Engineer: How does the starting antibody Fv sit on the ribonuclease P protein component of Legionella pneumophila?

Target: MFAFKKAQRLLKKNDFDFVFESAKKITTEDFIFLFRENKLGYARLGLALSKKMIAKAHDRNRIKRLLRESFRHTNLPAVDIIILARPGLAKKTNLGINTKLNKTWEKLTSCYGK

Starting design: VH: QVQLQESGPGLVKPSETLSLTCTVSGGSIFSASNSWTWIRQSPGKGLEWIGHITARGTTDYNPSLKSRLTISIDTSKTQFSLKLSSVTAADTAIYYCVRENVIEIEEIWGQGTMVTVSS VL: DIQMTQSPSSLSASVGDRVTITCQASQDIMDYFNWYQQKPGKAPKLLIYDTKFLETGVPSRFSGSGSGTDFTFTISSLQPEDIATYFCQHDFTPPSAFGGGTKVEIK

Folding the sequences together gives this model.
Amino acid sequence: MFAFKKAQRLLKKNDFDFVFESAKKITTEDFIFLFRENKLGYARLGLALSKKMIAKAHDRNRIKRLLRESFRHTNLPAVDIIILARPGLAKKTNLGINTKLNKTWEKLTSCYGK
Amino acid sequence: QVQLQESGPGLVKPSETLSLTCTVSGGSIFSASNSWTWIRQSPGKGLEWIGHITARGTTDYNPSLKSRLTISIDTSKTQFSLKLSSVTAADTAIYYCVRENVIEIEEIWGQGTMVTVSS
Amino acid sequence: DIQMTQSPSSLSASVGDRVTITCQASQDIMDYFNWYQQKPGKAPKLLIYDTKFLETGVPSRFSGSGSGTDFTFTISSLQPEDIATYFCQHDFTPPSAFGGGTKVEIK
């Protein structure tokens, strides 16, 4: 039911630049969410998890997997979303991260009348 | 390390156009994650947001200034600029240029330049 | 346009005191709200962004809280180097706006 299809990925520089140009922002303890309405009828996700914020590759891969799983299980408006890491994220548990992600998805959705 | 420096005339006559340039050094100016802002400060009005421009040229202006205001970016000179027409004494202030970055959540301010509107 | 009402306009406190400054927005701005410090002859410096998040290098004695229309800035233990004017700002929708400032002095 909740699939993460290739079309739902922000992969190219132009896709990221589209969001950066005119994004709304939600800042949490763990993440920064940048998002902008698209005209596709479905949400897309891009990740910008820097080595500066998450030094170890296995931590970056763990966090990427968490974010993608949370995204594909959430019913979202038609927005392009970029997620940035904040300092200290790698030290946090998967449960703690996922709980805050669910609250953040709700806040993001409320920007579009839900 | 990015640095910003305002430049332009310190004295402008009433009814003329105030023109300022912000020169950017020590980093990339043209990343889509940057936006470039003008803010002024006067004893009468305190800190006042003037407007901003993105790397792609999209602008937002303070409605109180919009009819007299142009903000532009010059990619060939690594600069962005402010033009404010028909100035009065109310436009006397310290003018700051500011770089904002959505990825780094970082604000970098110039030192400010004093502009006096006087005959 | 959204107005920011900041109080007090000035205060005087002793080293080690808890200092509190408030700011009220004329409408709901969610958490798109910042605090700045300005020392004489210097540009303003961002201390706290999005209500409660400290900018890099800002000491932990500084904190922010609130949401919607009512926001609070706190220095838990005032230090001599904290003598400055403090400004609130919303960044919810253009135009952004600043509060009138609070001048903080040591007794």
């Amino acid at each position: 039911m909740f699939a993460f299809k290739k079309a739902q990925r922000l992969l190219k520089k132009n896709d990221f630049d589209f969001v950066f140009e005119s994004a709304k922002k939600i800042t949490t303890e763990d993440f920064i969410f940048l998002f902008r309405e698209n005209k596709l009828g479905y949400a897309r996700l891009g990740l910008a998890l820097s080595k500066k914020m998450i030094a170890k590759a296995h931590d970056r891969n763990r966090i990427k997997r968490l974010l993608r799983e949370s995204f594909r299980h959430t019913n979202l408006p038609a927005v392009d979303i970029i997620i940035l890491a904040r300092p200290g994220l790698a030290k946090k548990t998967n449960l703690g991260i996922n709980t805050k992600l669910n609250k953040t998805w709700e806040k993001l959705t409320s920007c579009y009348g839900k | 390390q990015v640095q910003l420096q305002e430049s332009g005339p310190g004295l402008v006559k009433p009814s003329e156009t105030l023109s300022l340039t912000c020169t950017v050094s020590g980093g990339s100016i043209f990343s889509a994650s940057n936006s470039w802002t003008w803010i002024r400060q006067s004893p009468g009005k305190g800190l006042e947001w003037i407007g901003h421009i993105t790397a792609r040229g999209t602008t937002d202006y303070n409605p109180s200034l919009k009819s007299r205001l142009t903000i532009s970016i010059d990619t060939s000179k690594t600069q962005f600029s402010l033009k404010l027409s028909s100035v009065t004494a109310a436009d006397t202030a310290i003018y700051y240029c500011v770089r904002e970055n959505v990825i780094e959540i970082e604000e970098i301010w110039g030192q400010g330049t004093m502009v006096t509107v006087s005959s | 346009d959204i107005q920011m009402t900041q109080s007090p306009s000035s205060l005087s406190a002793s080293v080690g005191d808890r200092v509190t400054i408030t700011c009220q927005a004329s409408q709901d701005i969610m958490d798109y709200f910042n605090w700045y410090q300005q020392k004489p002859g210097k540009a303003p410096k961002l201390l706290i962004y999005d209500t409660k998040f400290l900018e890099t290098g800002v000491p932990s004695r500084f904190s922010g809280s609130g949401s919607g229309t009512d926001f609070t800035f706190t220095i838990s233990s005032l230090q001599p180097e904290d003598i400055a004017t403090y400004f609130c700002q919303h960044d919810f929708t253009p135009p952004s706006a600043f509060g009138g400032g609070t001048k903080v002095e040591i007794k």

Analyst: The heavy chain (HC) covers target Phe20, Glu21 and nearby hydrophobic strand residues. The light chain (LC) meets target Lys25, Thr27, Arg86 and Lys107. These structures, and every verdict on whether binding rises, falls or holds, come from computation rather than measurement. Numbering is sequential along each chain, and residues without a chain label belong to the target.

Engineer: What happens with HC Ala32→Lys, HC Thr54→Lys, HC Thr58→Asn and LC Tyr49→Glu?

Analyst: The alanine touches Asp17, both threonines hydrogen-bond to Glu21, and the tyrosine bonds to Arg86. Predicted binding is far weaker. No reliable pose emerges, so contacts cannot explain why.

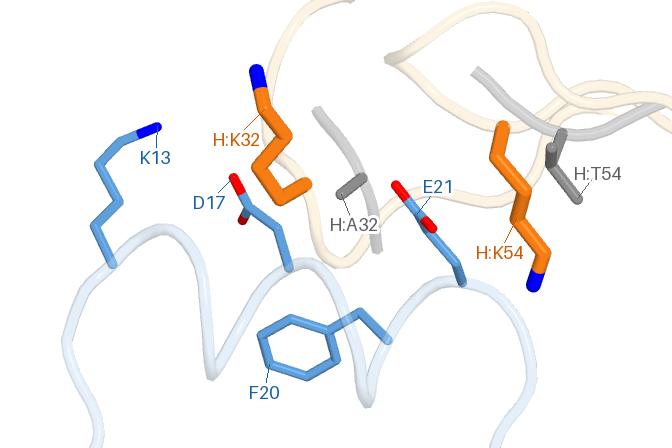
HC Ala32→Lys and HC Thr54→Lys near target Asp17 and Glu21, with old side chains gray, new ones orange and target residues blue. The close-ups each come from a single predicted structure, whose polar contacts are dashed; the text follows the consensus of the predictions, so the two can differ.

Engineer: And HC Ser35→Arg with HC Thr54→Val?

Analyst: The serine has no stable contact, while the threonine bonds to Glu21. Computed binding goes up, making this candidate the parent for subsequent replacements. The arginine hydrogen-bonds to Phe20's backbone, and the valine rests against Glu21. That longer reach may outweigh the Glu21 bonds lost at HC 54 and 58.

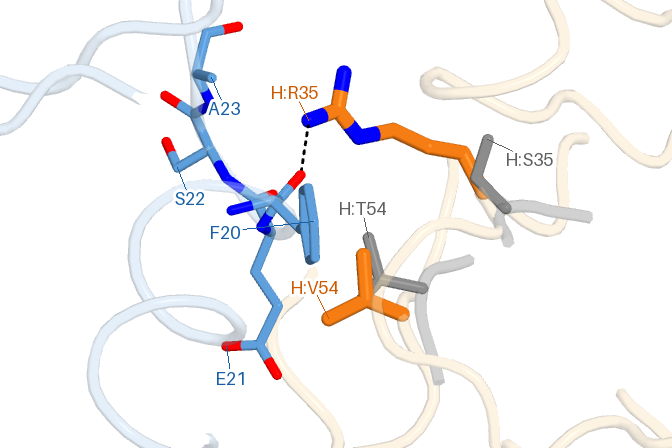
HC Ser35→Arg and HC Thr54→Val beside target Phe20 and Glu21.

Engineer: What about HC Ile103→Leu, LC Tyr49→Val and LC Asp50→Glu?

Analyst: The isoleucine touches Phe20 and Leu84, the tyrosine bonds to Arg86, and the aspartate holds Lys25 and Thr27. These replacements are expected to hurt. The glutamate still bonds to Thr27, but the Lys25 salt bridge, Arg86 bond and Leu84 contact disappear, probably costing more than new backbone bonds to Lys25 repay.

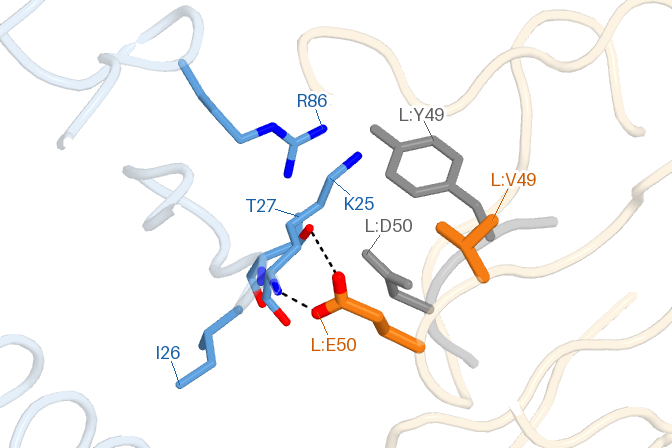
LC Asp50→Glu and LC Tyr49→Val near target Lys25, Thr27 and Arg86.

Engineer: How do HC Ile103→Asn, LC Tyr49→Gln and LC Phe53→Leu fare?

Analyst: The first two positions start as just described, and the phenylalanine spans Thr27, Thr28, Glu29 and Arg86. Predicted binding is weaker. The leucine keeps only Thr27, the glutamine misses Arg86, and the asparagine puts a polar amide against Phe20 and Leu84. Any of these could contribute.

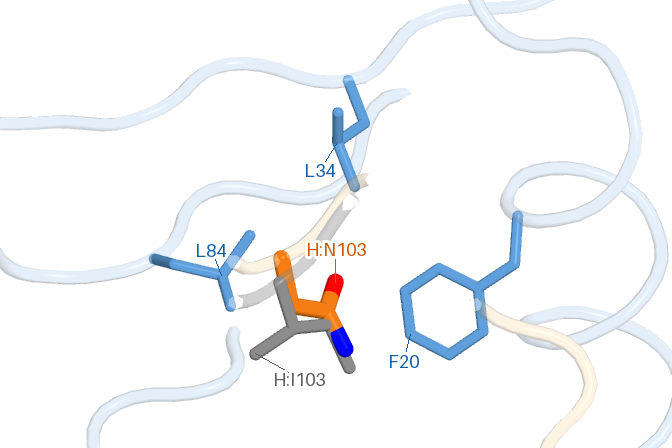
HC Ile103→Asn among target Phe20, Leu34 and Leu84.

Engineer: And HC Ile105→Ser with LC Asp31→Glu?

Analyst: The isoleucine lies against Lys25 and Ile32, and the aspartate pairs with Lys107. Computed binding holds about level. The glutamate preserves the salt bridge, while the serine loses both contacts, suggesting they are dispensable.

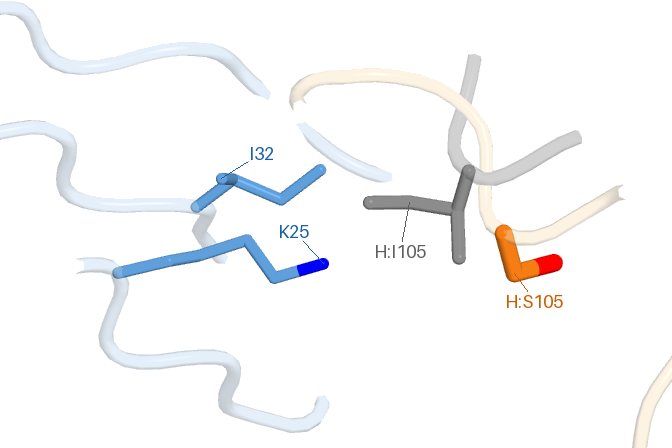
HC Ile105→Ser near target Lys25 and Ile32.

Engineer: What follows from HC Arg56→Tyr and LC Tyr32→Phe?

Analyst: The arginine bonds to Asn14 and salt-bridges Glu21; LC Tyr32 bonds to Lys25's backbone. Computed binding goes down. HC Tyr56 bonds to Lys13 and Asp17 instead, and the phenylalanine touches Lys25, Ile26 and Cys111 without hydrogen-bonding. Losing the charge pair, the hydroxyl or both is the likely cost.

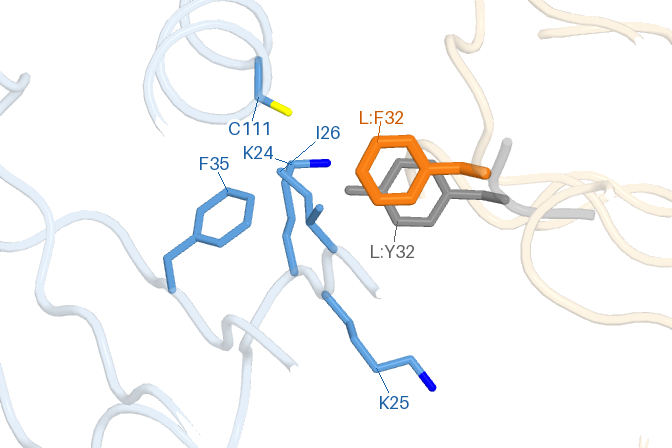
LC Tyr32→Phe beside target Lys25, Ile26 and Cys111.

Engineer: What about LC Met30→Tyr and LC Asp50→Trp?

Analyst: The methionine touches Lys107 and Cys111; the aspartate holds Lys25 and Thr27. This candidate is less likely to bind, by the model. The pose shifts, the tyrosine finds no lasting partner, and the tryptophan meets Ile32, Met53, Arg86 and Pro87. A bulky ring seems poorly suited to the aspartate's polar site.

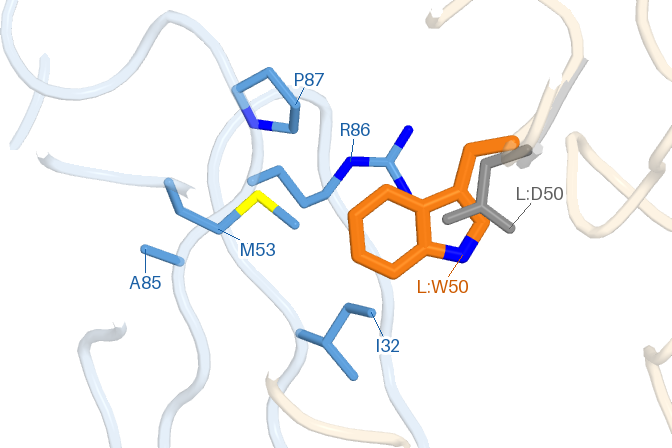
LC Asp50→Trp near target Ile32, Met53 and Arg86, with the old binder overlaid on the new pose.

Engineer: And HC Val102→Ile, HC Ile103→Val and LC Asp31→Glu?

Analyst: HC Val102 touches Leu34, HC Ile103 touches Phe20 and Leu84, and the aspartate pairs with Lys107. Predicted binding is essentially unchanged. Those contacts all survive and HC Ile102 adds Phe20, so this hydrophobic patch apparently tolerates small size changes.

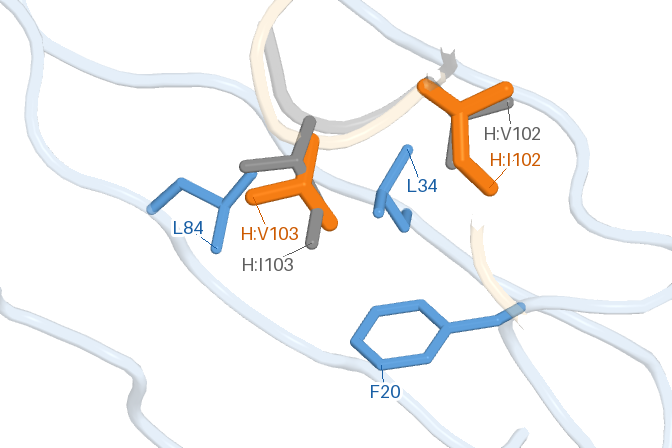
HC Ile103→Val and HC Val102→Ile against target Phe20, Leu34 and Leu84.

Engineer: Suppose HC Thr58→Leu accompanies HC Val102→Ile and HC Ile105→Ser?

Analyst: The parent's threonine has no stable contact, its valine touches Leu34, and HC Ile105 touches Lys25 and Ile32. Predicted binding is stronger, and this becomes the parent. The leucine reaches Glu21, the serine sits free, and HC Ile102 touches Ala23 and Leu34 while its backbone bonds to Lys25. The latter two replacements appeared in neutral candidates, which hints at the leucine's added packing without isolating it.

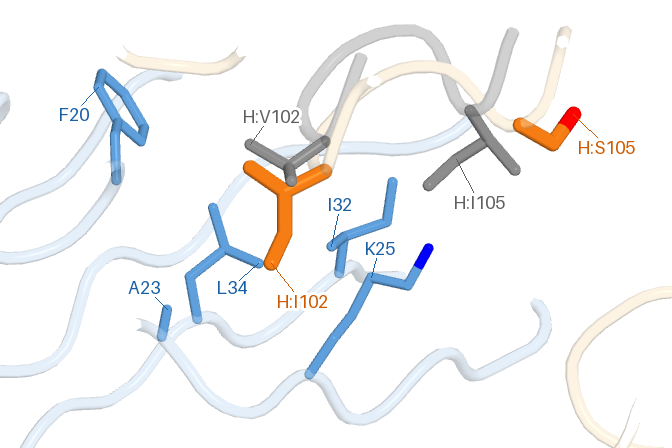
HC Val102→Ile and HC Ile105→Ser near target Ala23, Lys25, Ile32 and Leu34.

Engineer: How about HC Ile29→Lys with LC Asp31→Glu?

Analyst: The isoleucine is off the interface, and the aspartate pairs with Lys107. Computed binding goes up, so both carry forward. The lysine makes no lasting contact and the glutamate keeps the bridge. Elsewhere HC Ala32 regains Glu21 and LC Phe53 regains Arg86, but the cause is unclear.

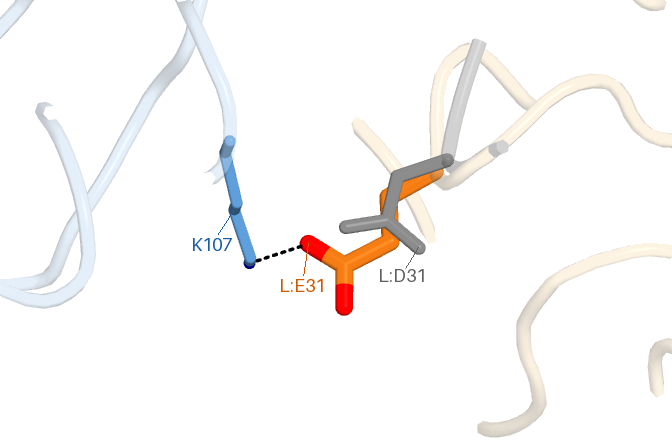
LC Asp31→Glu beside target Lys107.

Engineer: And HC Leu58→Thr with LC Asp50→Ser?

Analyst: The leucine leans on Glu21; the aspartate holds Lys25 and Thr27. The pair is expected to hurt. The threonine loses Glu21 and the serine only grazes Thr27, so lost packing and lost polar bonds may both matter.

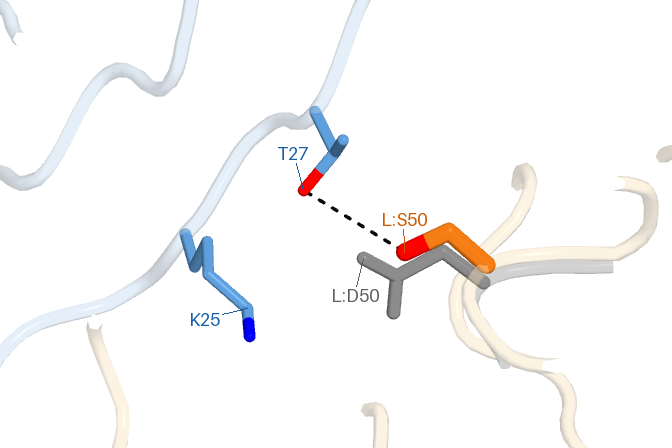
LC Asp50→Ser near target Lys25 and Thr27.

Engineer: What of HC Ser33→Lys, HC Arg35→Gly, LC Tyr49→Phe and LC Asp50→Ser?

Analyst: HC Ser33 touches Phe20, and the arginine bonds to that residue's backbone. The LC pair holds Arg86, Lys25 and Thr27. Predicted binding is weaker. The lysine still touches Phe20, but the other three lose their polar bonds, a plausible cause. HC Arg56 also approaches the like-charged Arg36.

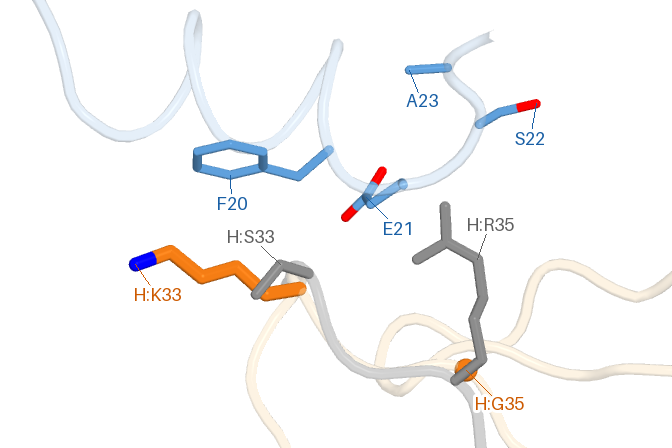
HC Arg35→Gly and HC Ser33→Lys near target Phe20 and Glu21.

Engineer: And HC Arg35→Asn, HC Arg56→Tyr and LC Thr93→Gly?

Analyst: The arginines together engage Asn14, Phe20 and Glu21, while the threonine brushes Lys24. Computed binding drops sharply. There is no dependable pose to inspect, though removing two positive charges around Glu21 may be responsible.

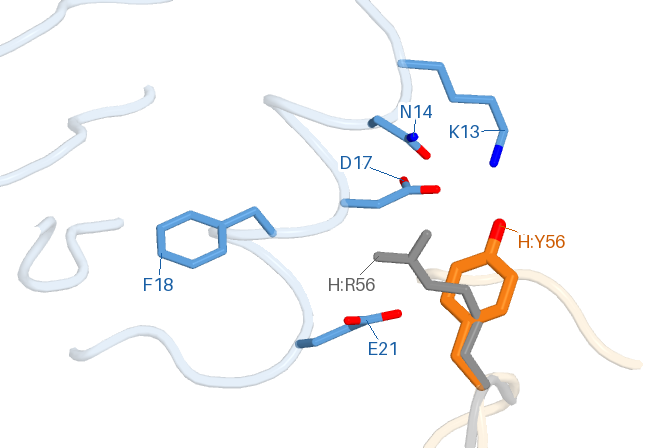
HC Arg56→Tyr overlaid on the parent's pose, near target Asn14, Asp17 and Glu21.

Engineer: What do HC Ser33→Gly, LC Tyr49→Arg and LC Phe53→Ala do?

Analyst: The serine touches Phe20, and the two rings cover Arg86 and Thr27 through Glu29. By the model, this candidate is far less likely to bind. Its placement is uncertain, but stripping aromatic surface and adding positive charge near Arg86 could both be costly.

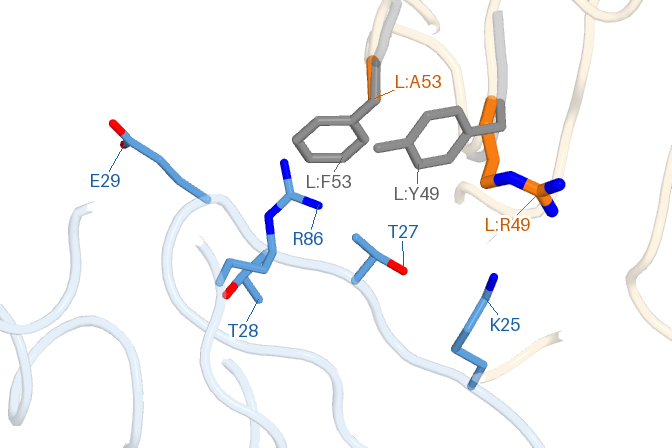
LC Phe53→Ala and LC Tyr49→Arg overlaid on the parent's pose, near target Thr27, Glu29 and Arg86.

Engineer: How about HC Asp60→Glu, HC Ile103→Val, LC Thr93→Asn and LC Ser96→Tyr?

Analyst: The isoleucine touches Phe20 and Leu84, the threonine brushes Lys24, and the others lack stable contacts. The set is expected to help and becomes the parent. All four positions keep their contact pattern, while LC Phe92 gains a backbone bond to Lys24. A subtle loop adjustment is possible, but no single replacement can be credited.

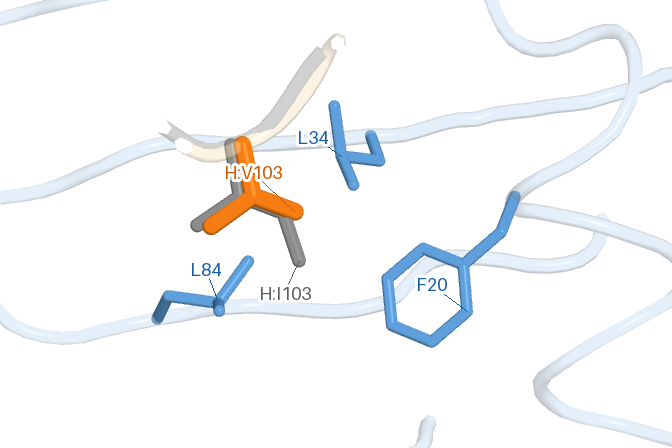
HC Ile103→Val among target Phe20, Leu34 and Leu84.

Engineer: And HC Glu107→Gln with LC Thr51→Ala?

Analyst: Neither original residue steadily touches the target. Computed binding stays about the same. The new residues also remain unengaged, which probably explains it.

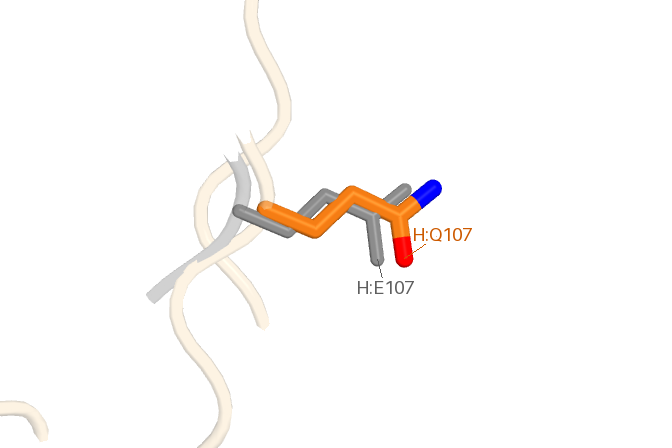
HC Glu107→Gln, with no target residue close enough to draw.

Engineer: What about HC Ala32→Phe, HC Arg56→Phe, HC Ile102→Thr and LC Asp50→Glu?

Analyst: The alanine touches Asp17, Phe20 and Glu21; the arginine, Asn14 and Glu21; the isoleucine, Ala23, Lys25 and Leu34; the aspartate, Lys25 and Thr27. Predicted binding is much weaker. Both new rings meet Lys13 and leave Glu21, while the threonine and glutamate keep only their Lys25 bonds. HC Arg35 also loses its Phe20 bond. HC His52 picks up Glu21, apparently too little to offset the lost salt bridge and packing.

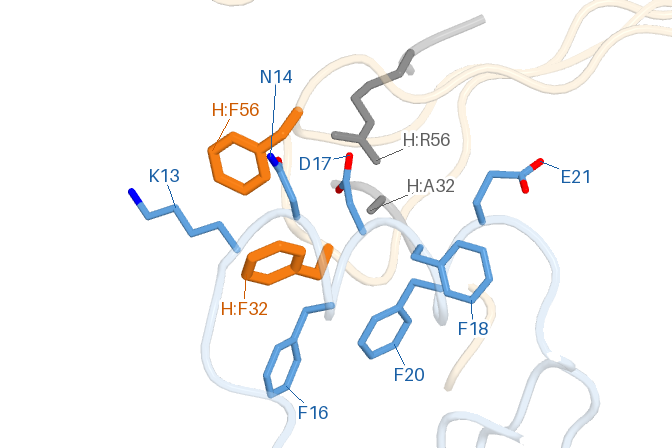
HC Ala32→Phe and HC Arg56→Phe near target Lys13, Asp17, Phe20 and Glu21.

Engineer: And HC Glu107→Gln, LC Thr51→Ala and LC Glu55→Gln?

Analyst: None of these positions has a stable contact in the parent. Predicted binding barely moves. They stay off the target, and a new bond from HC Ser105 to Lys25 brings no evident gain.

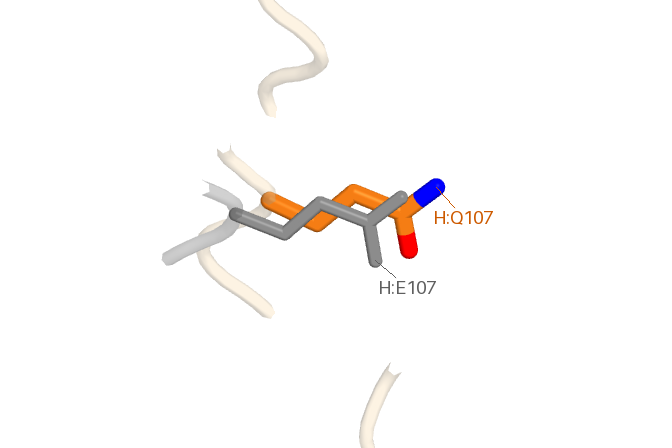
HC Glu107→Gln, shown with no target residue nearby.

Engineer: Which design comes out best overall?

Analyst: It is the current parent: VH: QVQLQESGPGLVKPSETLSLTCTVSGGSKFSASNRWTWIRQSPGKGLEWIGHIVARGLTEYNPSLKSRLTISIDTSKTQFSLKLSSVTAADTAIYYCVRENIVESEEIWGQGTMVTVSS VL: DIQMTQSPSSLSASVGDRVTITCQASQDIMEYFNWYQQKPGKAPKLLIYDTKFLETGVPSRFSGSGSGTDFTFTISSLQPEDIATYFCQHDFNPPYAFGGGTKVEIK

It carries Ile29→Lys, Ser35→Arg, Thr54→Val, Thr58→Leu, Asp60→Glu, Val102→Ile, Ile103→Val and Ile105→Ser on HC, with Asp31→Glu, Thr93→Asn and Ser96→Tyr on LC. Its predicted binding is far stronger than the starting design's, and its interface is confidently modelled.

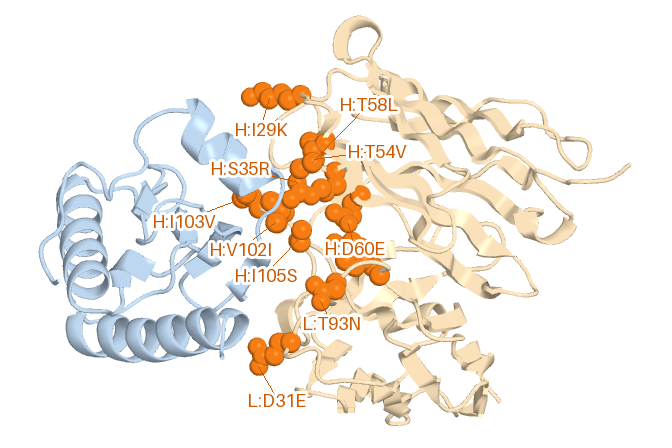
The whole final complex, with the target pale blue, the binder pale orange and side chains that differ from the start as orange spheres.

Engineer: So what does this target want from a binder?

Analyst: The predictions favor surrounding target Glu21 with arginines at HC 35 and 56 and aliphatic side chains at HC 54 and 58. Isoleucine or valine at HC 102 and 103 suits the hydrophobic patch of Phe20, Leu34 and Leu84. They also favor LC Asp50 for Lys25 and Thr27, LC Tyr32 for the Lys25 backbone, LC Tyr49 and LC Phe53 around Arg86, and either acid at LC 31 for Lys107. HC 105 and 107 and LC 51 and 55 appear tolerant.

Because replacements come in groups, these preferences are inferences. Still, computed binding falls in every candidate that removes either HC arginine, puts a polar side chain at HC 102 or 103, or replaces LC Tyr49, LC Asp50 or LC Phe53, so those are the changes to avoid.